Designing a minibinder against a COQ10 START domain protein

The target is the coenzyme Q-binding protein COQ10 START domain-containing protein from Pseudomonadota.

Target sequence: MREVTKSALVPYTPAQMYALVADIERYPQFVPWLDGARELERTQDFVVGCLEMRRAGLRERFTTRNTLTPPHEISLALVEGPFRTLEGRWRFDAIGDRGTRVSLWIRFEFSNAMLSLLLSRSFEKNCGELVDAFVARARAVYGRN

Starting binder sequence: MTKETRKLMRKVFRGVYLYLEKNFNPNSESDMKFVKAFAKAYNAFVDDLDAVGVTDAELFSDD

In silico complex, binder last:
Amino acid sequence: MREVTKSALVPYTPAQMYALVADIERYPQFVPWLDGARELERTQDFVVGCLEMRRAGLRERFTTRNTLTPPHEISLALVEGPFRTLEGRWRFDAIGDRGTRVSLWIRFEFSNAMLSLLLSRSFEKNCGELVDAFVARARAVYGRN
Amino acid sequence: MTKETRKLMRKVFRGVYLYLEKNFNPNSESDMKFVKAFAKAYNAFVDDLDAVGVTDAELFSDD
């Protein structure tokens, strides 16, 4: 069982940061280890998305149900994939009237010994980079001036 | 390790992984020994890529 906790302070609103994280089909544009993303179902309350991850020739797909609580929270639950457990939570907490603390928590375990040996280090590292990837994306999309 | 070697290594690791995904028997001691050795080599390759900053986009370019 591995767990990742990361946060960053950004000069964007919770709604701005929430919008980036909620739009899972854009992830491959700026998350280097994801090479595919597809929404399977979307409602006001959740999105079910399939993500494809790739590193150094290994490729795996997984599907999550993301519960949408705009603008402050998105939580993730495993629907299907090579995990025994996968869960997570994004928080977007206002700092003053123009800033946000973006927080990510993820807990996971791969479903068998082979996948754990091959993928656990890389997946943990990749998850630890997600907040920074979204910070960089926010700068590209929302800019300054 | 050269850029060409890294591109080749990626293909080799993918081929072995696809074979194991299909044929790996977790109850076989010899299969488990092989998977442990393969995982060690794969993780060393990933560590090299991370140390030199090579992205998968660069690694999969066929230039």

All structures and binding outcomes here are computed predictions, not experimental measurements.

Problem: Binder Y17, in helix 1, rests against target L58, L115 and L118 and hydrogen-bonds to target E60. How would Y to E at position 17 change engagement with the target?

Solution: Predicted engagement weakens, so the starting design remains the current lead. The candidate cannot be placed reliably on the target. A charged glutamate probably suits these leucines less well than an aromatic ring.

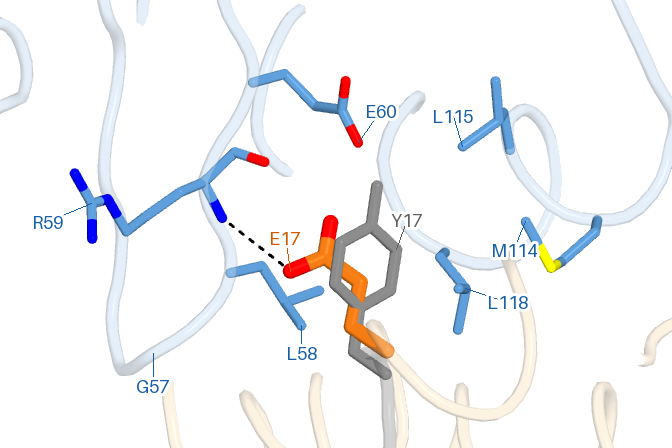
Y to E at position 17, with the old side chain gray, the new one orange, and target residues including L58, E60, L115 and L118 blue. Throughout, dashed lines are the polar contacts of just the one model drawn; the text counts only contacts that most of the models share.

Problem: Binder Y42, in helix 2, touches target A56, L58 and L118 and hydrogen-bonds to the backbone of target R55. How would binding shift with Y to M at position 42?

Solution: It is predicted to weaken sharply, and the lead stands. No dependable complex emerges. Methionine is hydrophobic, but likely cannot stand in for the flat ring and its hydroxyl.

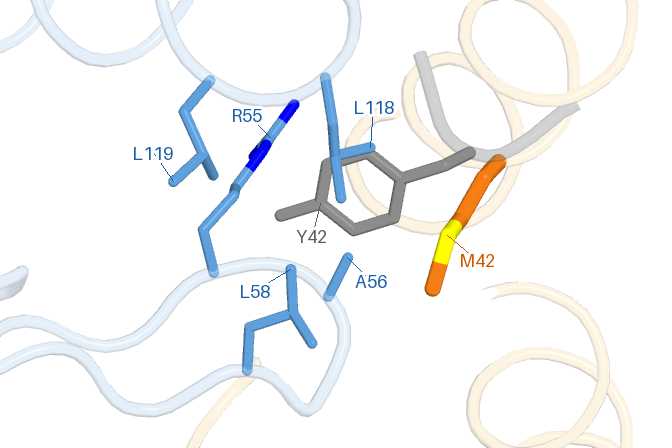
Y to M at position 42, with target R55, A56, L58 and L118.

Problem: Binder F24, in a loop, touches target M114, while binder F60, in helix 3, lies against target R54. Is combining F to K at position 24 with F to D at position 60 beneficial, detrimental or neutral?

Solution: Strongly detrimental in the prediction, so neither is kept. The bound arrangement is uncertain. Lost aromatic packing may be responsible, but the two effects cannot be separated.

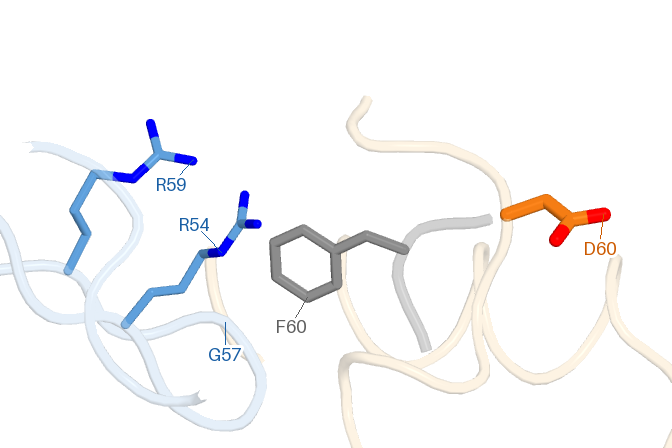
F to D at position 60, overlaid on the earlier design, with target R54, G57 and R59.

Problem: Binder Y42 spans the target's R55 backbone and nearby leucines. Could you say whether Y to S at position 42 is favourable for binding?

Solution: No, it is predicted to be unfavourable, and tyrosine stays. The new contacts cannot be trusted. Serine keeps a hydroxyl but presumably lacks the reach and packing surface. Why it costs less than methionine is unexplained.

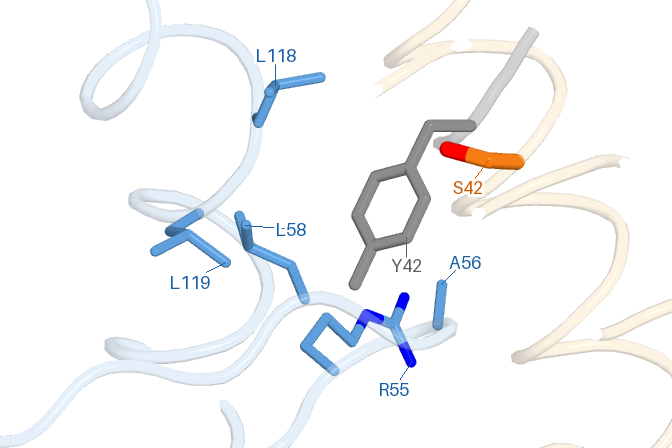
Y to S at position 42, with target R55, A56, L58 and L118.

Problem: Binder D56, in helix 3, forms salt bridges with target R54 and R55 and hydrogen-bonds to the target backbone at R55 and A56. Does D to W at position 56 improve complementarity?

Solution: No, predicted binding worsens, and the candidate is dropped. Its position on the target is unresolved. A bulky, uncharged ring is probably a poor substitute for a compact carboxylate beside arginines.

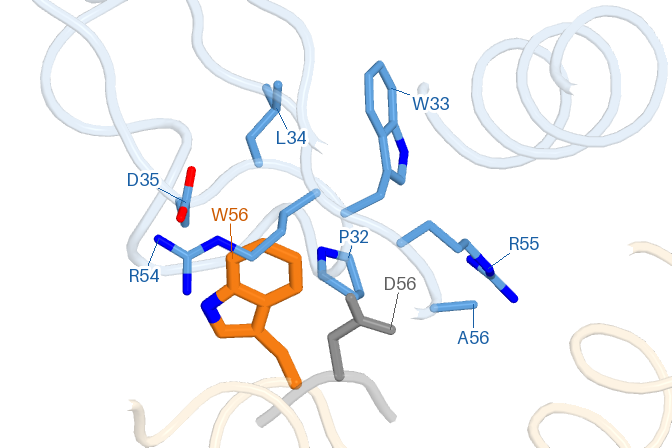
D to W at position 56, with target P32, D35, R54, R55 and A56.

Problem: Binder Y17 covers target leucines while reaching target E60. How would Y to N at position 17 change engagement?

Solution: Modelled engagement weakens greatly, leaving the lead unchanged. No convincing binding geometry appears. Asparagine can form hydrogen bonds, but is likely too short and polar to cover the leucines.

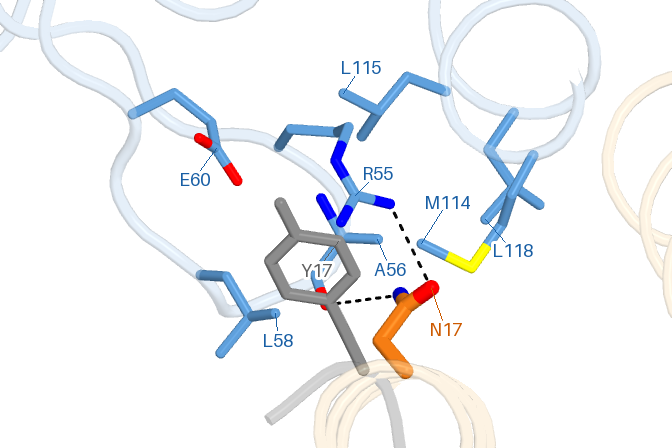
Y to N at position 17, with target L58, E60, L115 and L118.

Problem: Binder D50, in helix 2, forms a salt bridge with target R55 and touches target K125. How would binding shift with D to N at position 50?

Solution: It is expected to weaken greatly, so aspartate stays. The candidate has no reliable placement. Because asparagine nearly preserves the shape, the result suggests that negative charge matters here.

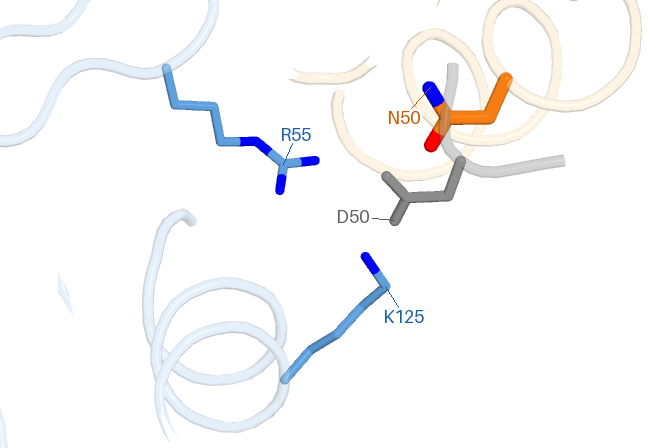
D to N at position 50, with target R55 and K125.

Problem: Binder E21, in helix 1, sits near target E60, which is also negative. Choose a label for E to R at position 21: beneficial, detrimental or neutral.

Solution: Beneficial, by prediction, and this candidate becomes the current lead. R21 forms a salt bridge with target E60 and touches target L115, while binder Y17 gains packing against that same glutamate. Turning repulsion into attraction is the likely reason.

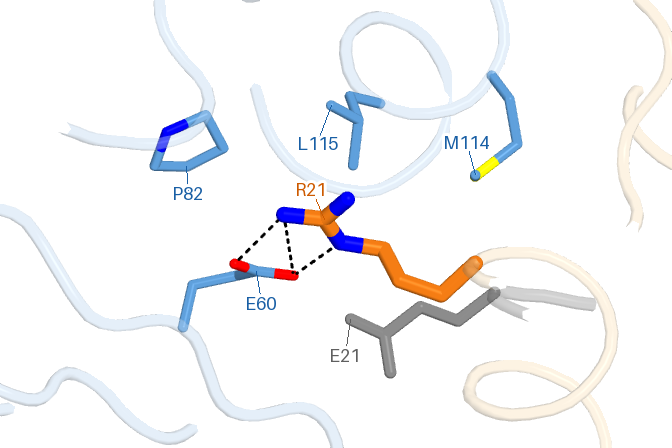
E to R at position 21, with target E60, P82, M114 and L115.

Problem: Binder V54, in a loop, hydrogen-bonds through its backbone to target R55, and binder D56 pairs with target R54 and R55. Is V to T at position 54, together with D to L at position 56, a favourable change?

Solution: No, the pair is computed to be unfavourable and is set aside. T54 makes no lasting contact, L56 meets target P32 instead, and binder V46 and L49 lose touch with target R55. Losing the aspartate plausibly contributes, though threonine may share the blame.

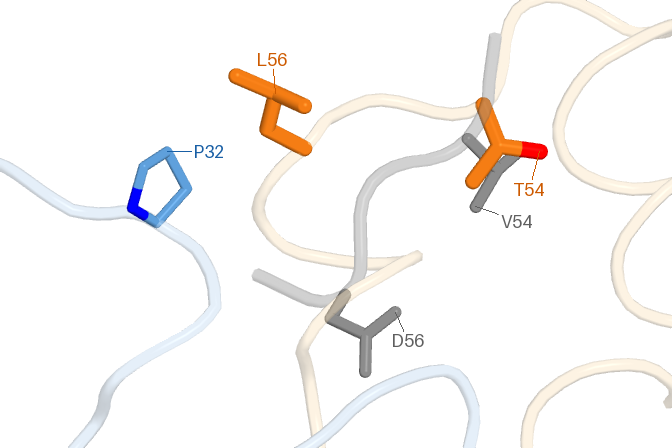
V to T at position 54 and D to L at position 56, with target P32 and the old binder overlaid on the new placement.

Problem: Binder Y17 now lies against target L58, E60, L115 and L118, still hydrogen-bonding to the glutamate. Does Y to T at position 17 improve complementarity?

Solution: No, predicted binding is far worse, and the lead holds. T17 touches target A56 and L58 and hydrogen-bonds to the A56 backbone, but gives up tyrosine's other partners. Binder D56 also loses its salt bridge to target R54. Threonine seems too small to span the site.

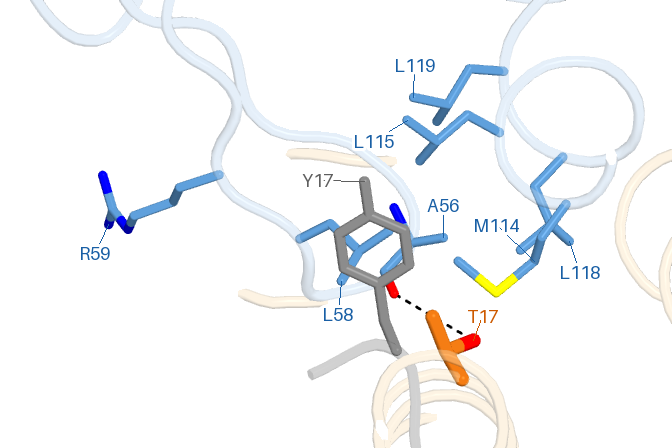
Y to T at position 17, with target A56, L58, L115 and L118.

Problem: In the current lead, binder N43, in helix 2, leans against target R121. How would N to H at position 43 change engagement?

Solution: Predicted engagement strengthens, and H43 joins R21 in the lead. Histidine keeps the packing, hydrogen-bonds to the target backbone at L117 and L118, and bonds through its own backbone to target R121. These additions probably secure it against the target helix.

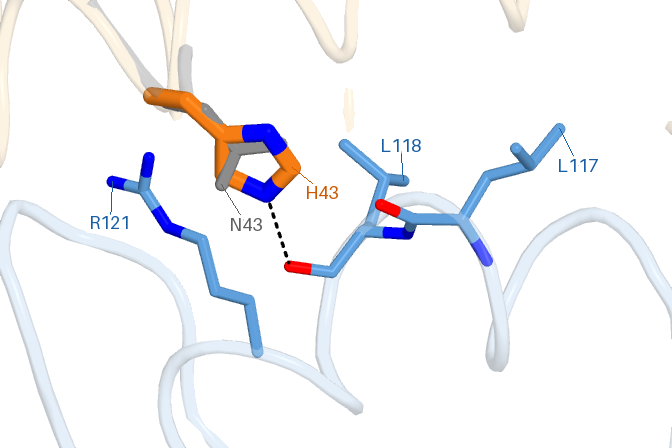
N to H at position 43, with target L117, L118 and R121.

Problem: Binder R21 pairs with target E60 and touches target L115, while binder M32, in helix 2, meets target A113. How would binding shift with R to Q at position 21 and M to R at position 32?

Solution: It is predicted to weaken, so neither is carried forward. Q21 offers only a hydrogen bond to target E60, and R32 finds no consistent partner. The lost salt bridge, the lost packing or both could be responsible.

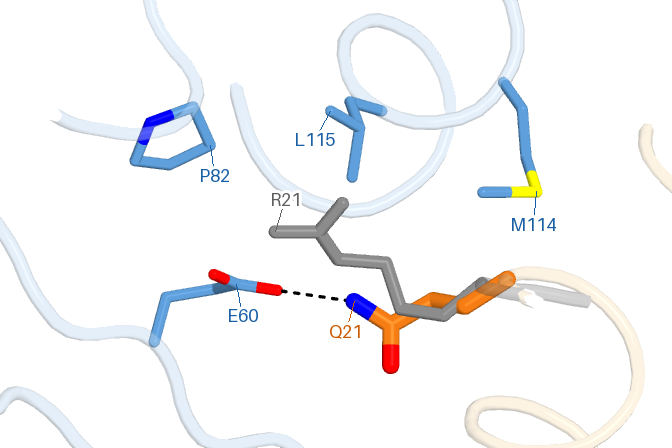
R to Q at position 21, with target E60, P82, M114 and L115.

Problem: Binder R10, in helix 1, touches target A56 and G57, and binder D56 holds target R54, R55 and the A56 backbone. Is R to W at position 10 with D to S at position 56 beneficial, detrimental or neutral?

Solution: Detrimental, as modelled, and the lead is retained. W10 spreads along target R54 to G57, but S56 only grazes the arginines. The wider packing apparently fails to offset the lost salt bridges, although neither replacement is tested alone.

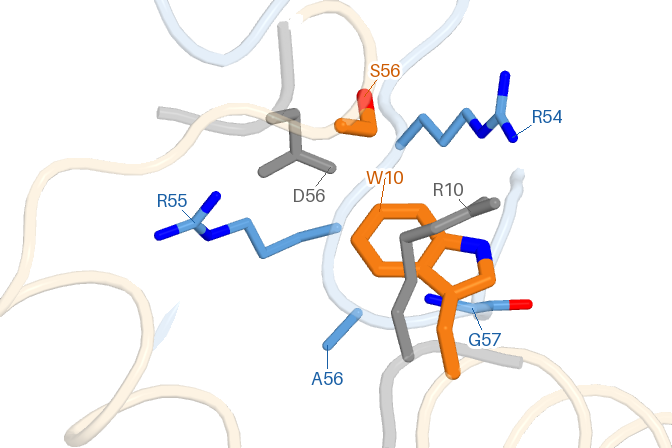
R to W at position 10 and D to S at position 56, with target R54, R55, A56 and G57.

Problem: Binder A39, in helix 2, nestles against target L117 and L118. Would you call A to G at position 39 favourable?

Solution: It is roughly neutral in the prediction, so the lead keeps alanine. G39 only brushes target L118, binder Y42 loses contact with that leucine, and binder D56 loses its salt bridge to target R54. The contacts do not explain why so little changes.

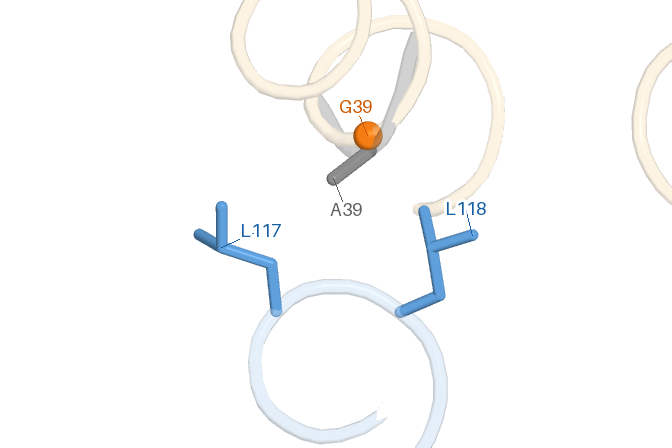
A to G at position 39, with target L117 and L118.

Problem: Binder R10 rests on target A56 and G57, while binder F60 has no persistent target contact in the current lead. Do R to S at position 10 and F to E at position 60 improve complementarity?

Solution: Yes, predicted binding improves, and both enter the lead. S10 hydrogen-bonds to the backbone of target G57. Binder E60 forms salt bridges with target R54 and R59, despite lying near the negative target D35. Binder H43 loses its bond to target L118, and binder V46 and V54 release target R55. The new polar contacts seem to outweigh these costs, but neither replacement can be credited alone.

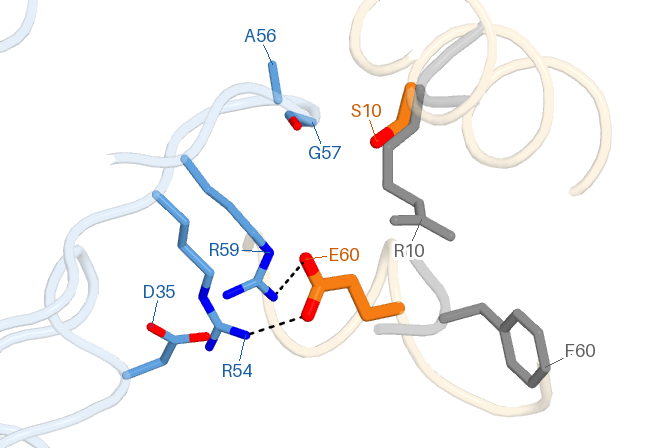
R to S at position 10 and F to E at position 60, with target D35, R54, G57 and R59.

Problem: Binder Y17 still contacts target L58, E60, L115 and L118. How would Y to S at position 17 change engagement?

Solution: Computed engagement weakens sharply, and tyrosine stays. S17 touches only target L58. Binder R21 shifts its packing from target L115 to M114, and binder E60 no longer sits near target D35. Binder H43 and V46 regain their lost contacts, but this apparently cannot make up for the missing ring.

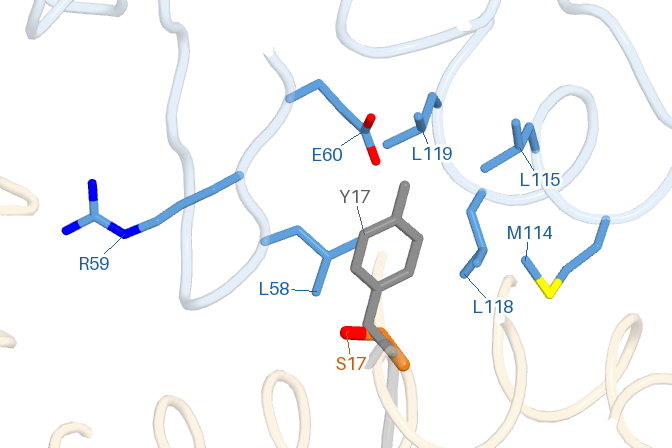
Y to S at position 17, with target L58, E60, L115 and L118.

The best design overall carries R to S at position 10, E to R at position 21, N to H at position 43 and F to E at position 60. It is predicted to bind far better than the start, with a confidently modelled interface.

Final binder sequence: MTKETRKLMSKVFRGVYLYLRKNFNPNSESDMKFVKAFAKAYHAFVDDLDAVGVTDAELESDD

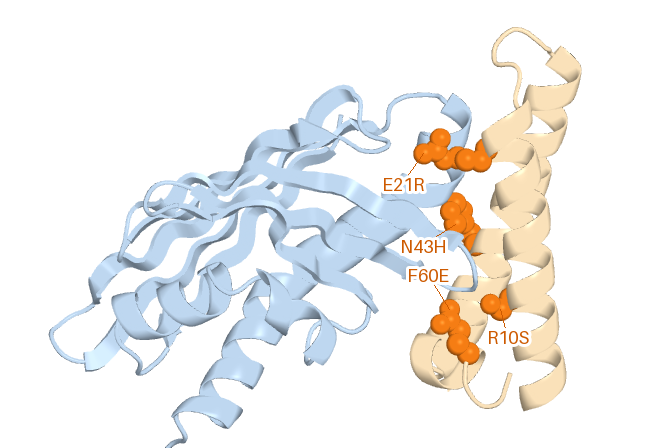
The final complex, with the target pale blue, the binder pale orange and side chains that differ from the start as orange spheres.

The predictions favour tyrosines at binder positions 17 and 42, whose rings cover the target's leucines while their hydroxyls can form hydrogen bonds. Hydrophobic binder residues L20, F24, V35, F38 and A39 extend this packing over target M114, L117 and L118, and histidine is preferred to asparagine at position 43.

Around this core, they favour complementary charges: aspartates at binder positions 50 and 56 facing target R55, and arginine at position 21 facing target E60. Serine at position 10 and glutamate at position 60 are favoured as a pair, engaging the target's G57 backbone and nearby arginines. The predictions argue against non-aromatic substitutes for either tyrosine, against removing the charge from either aspartate, and against placing an acid opposite target E60.